Varying a nanobody against a UPF0235 protein

The target was the UPF0235 protein G4V39_08120 from Thermodesulfobacteriaceae, or possibly one domain of it.

Target sequence: MDPIVSHPQGVILKIHVQPRAKKTEIVGRHGQAVKIRLAAPPVDGRANEALVAYLAKILSRPRTDFSIISGAKGREKKILIRGATIEEVTKAFGV

Starting nanobody: QVQLVETGGGLVQAGGSLRLSCATSGFTYDYLSEGWYRQAPGKERELVASIFETDPKIYADSVKGRFTISRDNAKNTISLEMNSLKPDDTAVYYCNIVLSAYGGRENWGQGTQVTVSS

Computed backbone of the complex, before any changes:
């Protein structure tokens, strides 16, 4: 199952978050998700803000394009990226 | 097989209300989202409202506060309650479900016409 999924509004990206990292970085594929180490405390409002900021920077898109649609309180998250394409997101995250 | 059938469209006077329903048929769902989209003549299809696995619901700015999307799991229906209708709401309204299987399979209804007269 692919961590990057087409959607009528754009793309849904499945992410596995590893909090309390020294720096925020993409680790690679982790099962059906992209694993991201996050330099933030575990799974609270600050962690979610940091995650969205990181994704927005990587894709050069405004943060308002990003919505956490599943797993806001957990490490397994799904993020809707409005207007994004599979190609764009795969290029950025599919390592 | 998944089938989506929209009902509830029609002609309504500005300021009026309509309730659209989308009957879904199929087995237990692994879905990413459910939603309503619309397309006016000469325009691209646009989001109206969507529901994801968890809140929040997402609404287009043009309908926020006037439209409400809901799901009735017992009846397998997705509804759009439309209040304070404006002529600019005139469009064909489409029900949509995105399944998580096979890279996000999109399923679209045939559409129902909503016409708002001044």
């Amino acid at each position: 199952m692919d961590p990057i999924v087409s959607h009528p509004q754009g793309v849904i990206l499945k992410i596995h978050v590893q909090p309390r990292a020294k720096k925020t970085e993409i680790v690679g594929r982790h099962g059906q998700a992209v694993k991201i180490r996050l330099a933030a405390p575990p799974v609270d409002g600050r962690a979610n803000e940091a995650l969205v900021a990181y994704l927005a920077k990587i894709l050069s898109r405004p943060r308002t394009d990003f919505s956490i649609i599943s797993g806001a309180k957990g490490r397994e998250k799904k993020i809707l990226i409005r207007g994004a394409t599979i190609e764009e997101v795969t290029k950025a995250f599919g390592v | 097989q998944v089938q989506l059938v929209e009902t509830g469209g029609g002609l309504v006077q500005a300021g009026g209300s309509l309730r659209l329903s989308c009957a879904t048929s199929g087995f237990t769902y692994d879905y990413l989202s459910e939603g309503w989209y619309r397309q006016a003549p000469g325009k691209e299809r646009e989001l109206v409202a969507s529901i994801f696995e968890t809140d929040p619901k997402i609404y287009a700015d043009s309908v926020k506060g006037r439209f409400t999307i809901s799901r009735d799991n017992a009846k397998n229906t997705i509804s759009l309650e439309m209040n304070s209708l404006k002529p600019d709401d005139t469009a064909v309204y489409y029900c949509n479900i995105v399944l998580s299987a096979y890279g996000g399979r999109e399923n679209w209804g045939q559409g129902t016409q909503v016409t708002v007269s001044s």

The site comprised the target's loop of His7, Pro8 and Gln9 and a strand surface bearing Val5, Ile12, Ile69, Ser70, Lys78 and Leu80. Residues are numbered sequentially along each chain, not by an antibody scheme, and every substitution was made in the nanobody. All structures, and the effects of all sequence changes, were predicted by computation rather than measured.

The first variant had histidine in place of Phe52, valine in place of Ala101 and glutamate in place of Gly103. Phe52, in CDR2, lay against the target's His7, Ile69 and Leu80, while the two CDR3 residues made little or no contact. The substitutions were predicted to impair binding severely. No reliable complex emerged, perhaps because histidine was too polar to replace the phenyl ring.

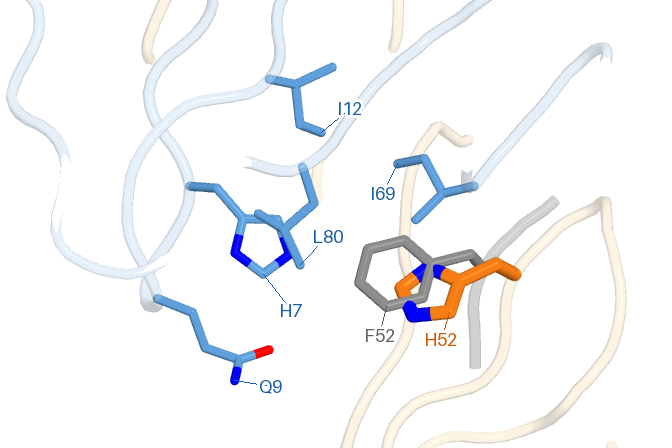
Histidine in place of Phe52 near target His7, Ile69 and Leu80, with the old side chain gray, the new one orange and target residues blue. Dashes in these pictures mark polar contacts in a single prediction; the text counts only contacts that most of the models share.

Next came glutamate in place of Leu32, arginine in place of Glu34 and leucine in place of Pro56. In CDR1, Leu32 touched the target's Val5, Ile12 and Lys78 and Glu34 had no steady partner; Pro56, in CDR2, grazed target Ile68. Taken together, the changes appeared to favor binding in the model, and this became the best design so far. Glu32 formed a salt bridge with Lys78 and Leu56 rested on target Ile69, although the binder's Glu53 lost its bonds to target Ser70 and Lys78. The added hydrophobic contact may have helped offset that loss.

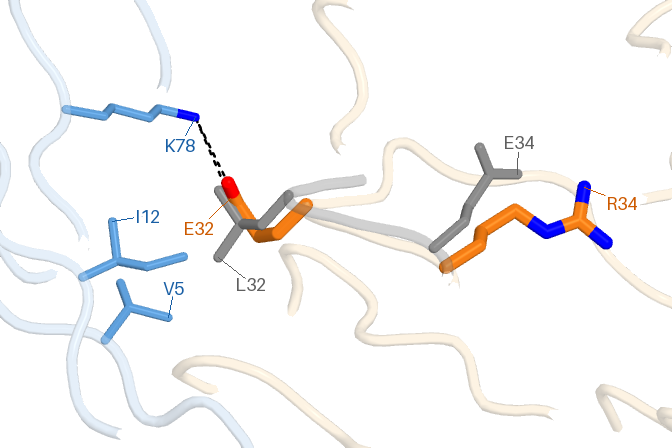
Glutamate in place of Leu32 and arginine in place of Glu34, with target Val5, Ile12 and Lys78.

That design received serine in place of both Phe52 and Leu56, which shared target Ile69, and tyrosine in place of Ile58, which brushed target Gln9, Ser67, Leu80 and Arg82. Predicted affinity was badly compromised. The binder could not be placed with confidence, plausibly because two small polar side chains left Ile69 uncovered.

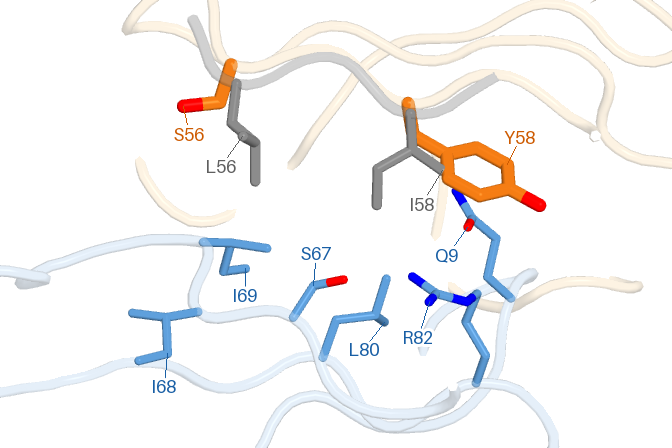
Tyrosine in place of Ile58 and serine in place of Leu56, with target Ile69, Leu80 and Arg82.

Another variant put tyrosine in place of Phe52, which touched target His7 and Ile69, and asparagine in place of Thr54, which hydrogen-bonded to the Ile69 backbone and touched target Ser70. In the prediction it looked like a step backward. Tyr52 gained a hydrogen bond to target Gln9 but left His7, while Asn54 kept the backbone bond but left Ser70. The new bond may not have repaid the lost packing.

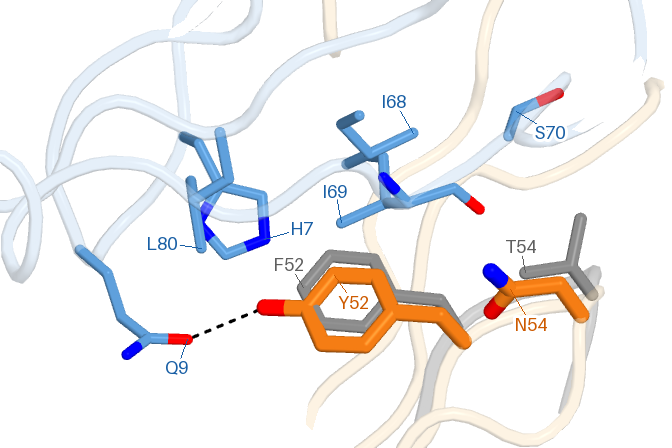
Tyrosine in place of Phe52 and asparagine in place of Thr54, with target His7, Gln9 and Ile69.

Aspartate in place of Ser33 was combined with isoleucine in place of Val98 and serine in place of Gly104. Ser33 hydrogen-bonded to target His7; in CDR3, Val98 lay against target His7 and Pro8, and Gly104 grazed Val5 and Ser6. Computed affinity decreased sharply, and no dependable arrangement was found. The space around His7 may have been too tight for extra charge or bulk.

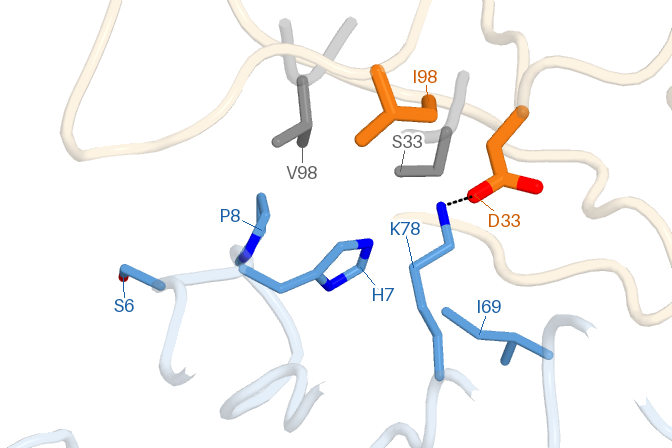
Isoleucine in place of Val98 and aspartate in place of Ser33, with target His7 and Pro8.

The next substitutions were leucine in place of Glu32, serine in place of Thr54 and proline in place of Gly103. The old residues bonded, respectively, to the target's Lys78, Ile69 backbone and Ser6 backbone. The prediction suggested little change in affinity, and the variant was not kept. Ser54 preserved its hydrogen bond, but the other two bonds gave way to packing, of Leu32 on Lys78 and Pro103 on target Val5. Gains and losses may have cancelled.

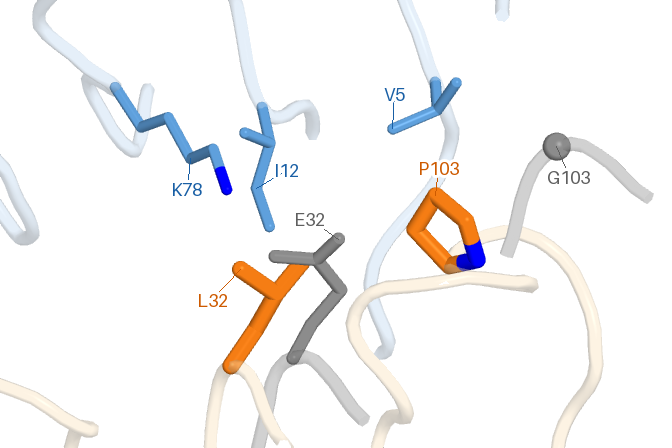
Leucine in place of Glu32 and proline in place of Gly103, with target Val5, Ile12 and Lys78.

Glycine in place of Phe52 came with valine in place of Ile58 and lysine in place of Gly103. Phe52 covered target His7 and Ile69, Ile58 made only glancing contacts, and Gly103 bonded to target Ser6. The set was predicted to impair binding greatly. No trustworthy complex resulted, and loss of the whole aromatic side chain was a likely cause.

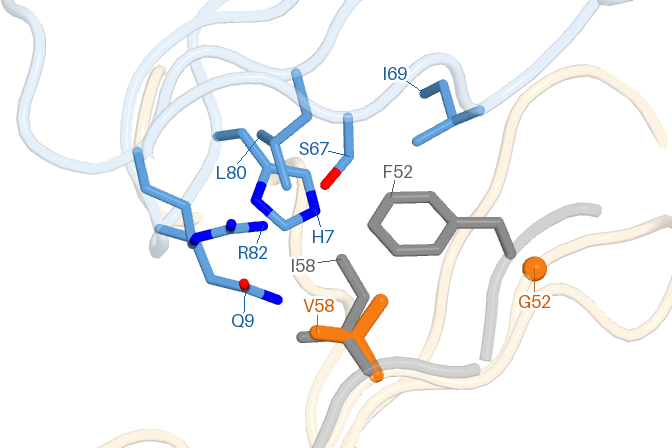
Glycine in place of Phe52 and valine in place of Ile58, with target His7, Ile69 and Arg82.

A further variant carried tyrosine in place of Glu32, valine in place of Leu56 and lysine in place of Asn96. On the target, Glu32 met Ile12 and Lys78, Leu56 met Ile69, and Asn96 of CDR3 just reached Pro8. Together the changes strongly disfavored modelled binding and left the binder's position uncertain. A bulky ring at 32 or a long charged chain near Pro8 could have been responsible.

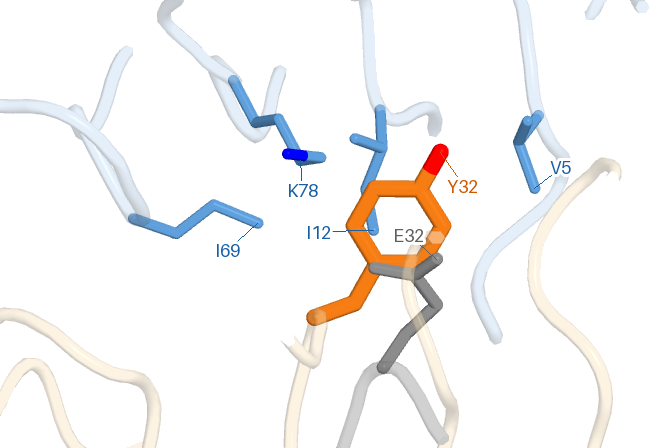
Tyrosine in place of Glu32, with target Val5, Ile12, Ile69 and Lys78.

Threonine was then tried in place of Ser50, asparagine in place of Leu56 and arginine in place of Gly104. Ser50, in CDR2, hydrogen-bonded to target Gln9, Leu56 covered target Ile69, and Gly104 skimmed target Val5 and Ser6. The variant gave a much lower expected affinity. Thr50 kept its bond, but Asn56 exchanged packing for a hydrogen bond to the target's Ile68 backbone, Arg104 found no steady partner, and Gly103 lost its bond to Ser6. Weakened contacts in both CDR2 and CDR3 probably contributed.

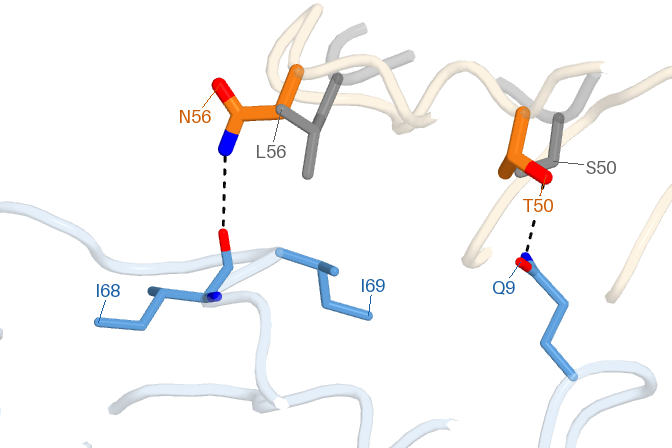
Asparagine in place of Leu56 and threonine in place of Ser50, with target Gln9, Ile68 and Ile69.

Aspartate in place of Phe52, isoleucine in place of Thr54 and tyrosine in place of Val98 altered residues that between them touched target His7, Pro8, Ile69 and Ser70. As modelled, this looked like a large step backward, with no credible complex. Each change carried a possible cost: charge against a hydrophobic surface, a lost hydroxyl, and crowding at the target's loop.

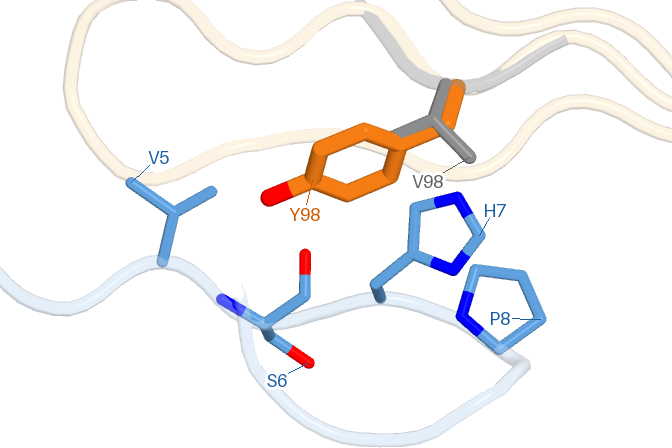
Tyrosine in place of Val98, with target Val5, Ser6, His7 and Pro8.

The following variant had arginine in place of Ser33 and tyrosine in place of Phe52, both neighbors of target His7, plus aspartate in place of Glu106, a CDR3 residue lying on target Pro8. Predicted affinity fell steeply. No convincing fit was found, perhaps because arginine was too large for the space serine had occupied.

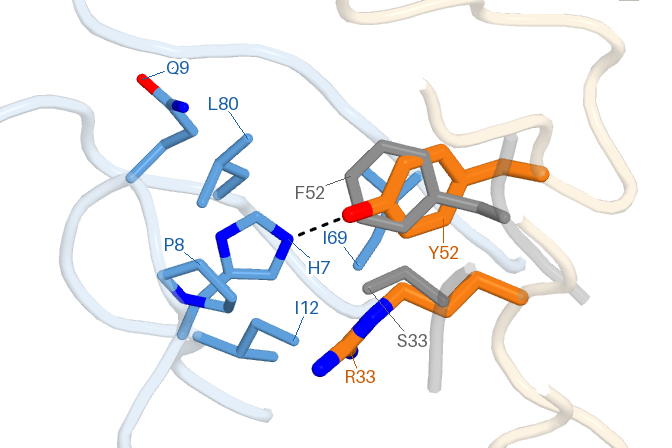
Tyrosine in place of Phe52 and arginine in place of Ser33, with target His7, Pro8 and Ile69.

Serine in place of Tyr29 was joined by valine in place of Leu56 and proline in place of Gly103. Tyr29, in CDR1, had no stable contact, Leu56 touched target Ile69, and Gly103 bonded to target Ser6. The prediction pointed to an affinity gain, making this the best design so far. Val56 stayed on Ile69, and Pro103 traded the backbone bond for contact with target Val5. Proline may have stiffened CDR3, but it had also appeared in a neutral variant and could not take sole credit.

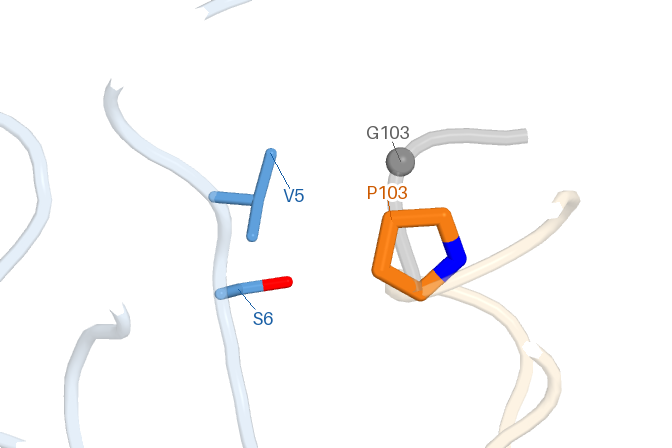
Proline in place of Gly103, with target Val5 and Ser6.

To this design were added glycine in place of Asp55, in CDR2, and lysine in place of Ala101, in CDR3. Neither old residue steadily touched the target. The pair was predicted to improve binding and was carried forward. The new residues made no steady contact either, so the contacts did not explain the gain.

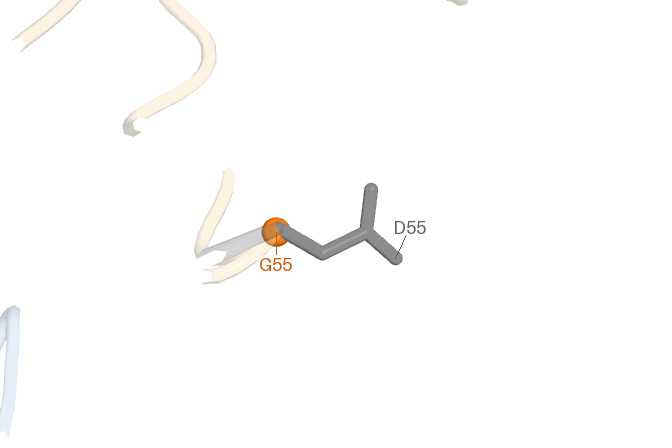
Glycine in place of Asp55, with no target residue near enough to be drawn.

Next were proline in place of Tyr59, isoleucine in place of Ser100 and asparagine in place of Gly104. The old residues only grazed target Arg82, Met1 and Ser6, respectively. In combination the changes appeared, by computation, to disfavor binding heavily. The nanobody shifted, gaining CDR2 hydrogen bonds to the target's backbone at Ile68, Ile69 and Gly71, while its Glu32, Ser33 and Tyr37 lost their hold on target Ile12, His7 and Pro8. Adding proline and removing glycine may have distorted the binder's backbone.

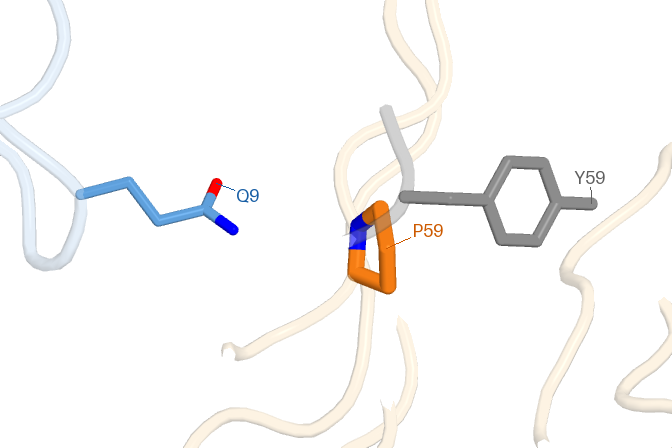
Proline in place of Tyr59, with target Gln9.

Aspartate in place of Ser50 accompanied leucine in place of Phe52 and glycine in place of Pro103. On the target, Ser50 bonded to Gln9, Phe52 spanned His7, Ile69 and Leu80, and Pro103 touched Val5. The resulting predicted affinity was severely reduced, with no well-defined complex. Leucine may have been a poor substitute for a flat ring, though the new charge at 50 was also suspect.

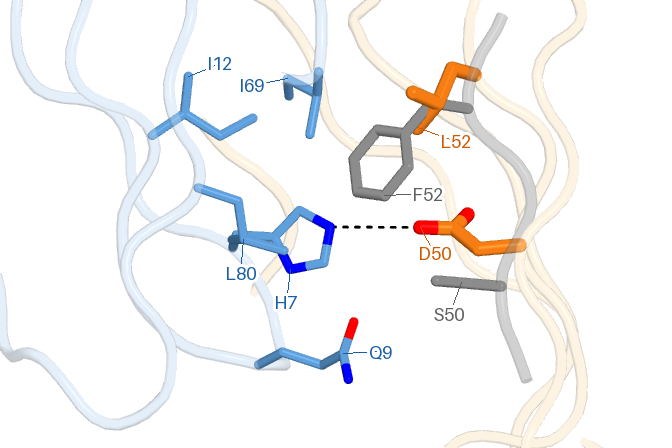
Leucine in place of Phe52 and aspartate in place of Ser50, with target His7, Gln9 and Ile69.

Another pairing put leucine in place of Glu32, the partner of target Ile12 and Lys78, and aspartate in place of Val56, which lay on target Ile69. It looked like a major setback in the model, which offered no reliable placement. Since Leu32 had been tolerated before, a carboxylate beside hydrophobic Ile69 was the likelier cause.

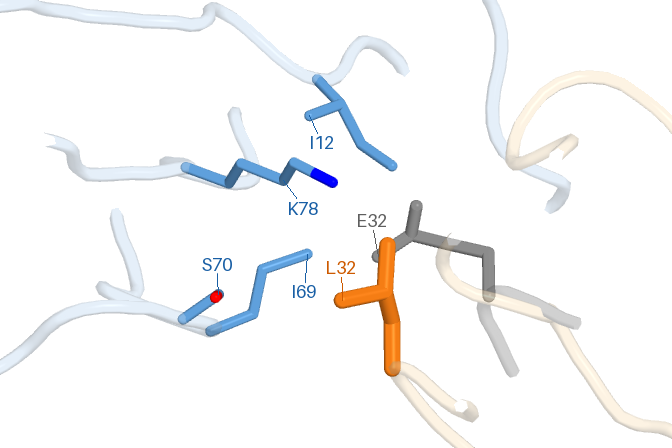
Leucine in place of Glu32, with target Ile12, Ile69, Ser70 and Lys78.

Glutamine in place of Ser33 was tested with leucine in place of Phe52 and threonine in place of Tyr59. Ser33 and Phe52 both met target His7, and Tyr59 brushed target Arg82. Computed affinity dropped markedly. The binder had no clear position, possibly because two partners of His7 had changed at once.

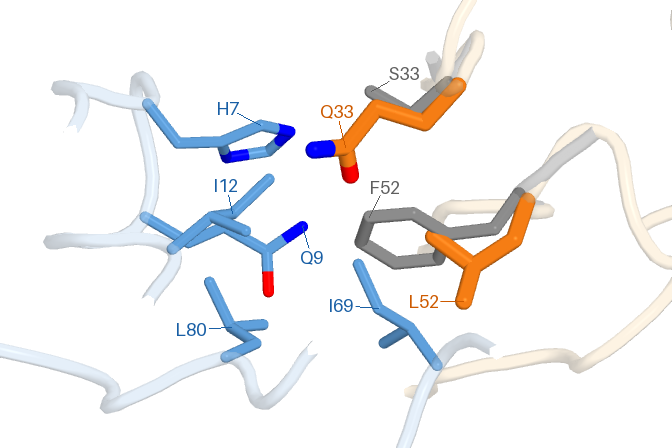
Leucine in place of Phe52 and glutamine in place of Ser33, with target His7, Ile69 and Leu80.

The best design overall differed from the start by Ser29, Glu32, Arg34, Gly55, Val56, Lys101 and Pro103. It was predicted to bind far better than the starting nanobody, through a confidently modelled interface.

Final sequence: QVQLVETGGGLVQAGGSLRLSCATSGFTSDYESRGWYRQAPGKERELVASIFETGVKIYADSVKGRFTISRDNAKNTISLEMNSLKPDDTAVYYCNIVLSKYPGRENWGQGTQVTVSS

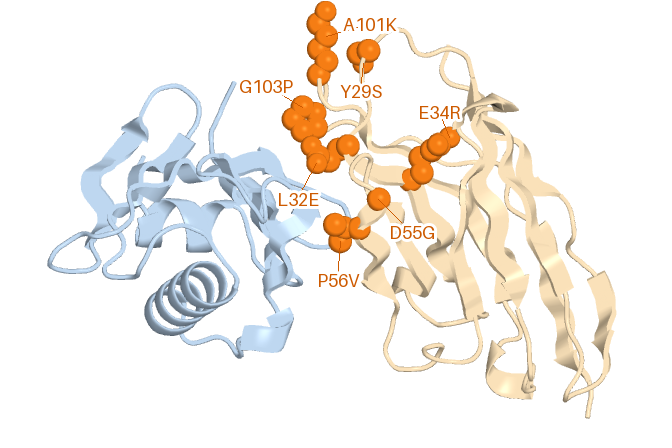
The whole final complex, with the target pale blue, the binder pale orange and side chains that differ from the start as orange spheres.

The predictions favored a binder that enclosed the target's loop, with small hydroxyl side chains, Ser33 and Ser50, bonding to His7 and Gln9, and with Val98 and the framework's Tyr37 and Leu47 packed around it. Over the target's strands they favored hydrophobic side chains: Phe52 on Ile69 and Leu80 as well as on the loop's His7, valine or leucine at 56 on Ile69, Ile58 on Arg82 and Pro103 on Val5. A hydroxyl at 54 suited the target's Ile69 backbone, and Glu32 suited its Lys78, although leucine at 32 could be tolerated.

The predictions argued against replacing Phe52, enlarging residues 33, 50 or 98, making residue 56 polar, or trading packing for extra hydrogen bonds. Because every variant combined substitutions, these preferences rested on recurring patterns rather than isolated tests.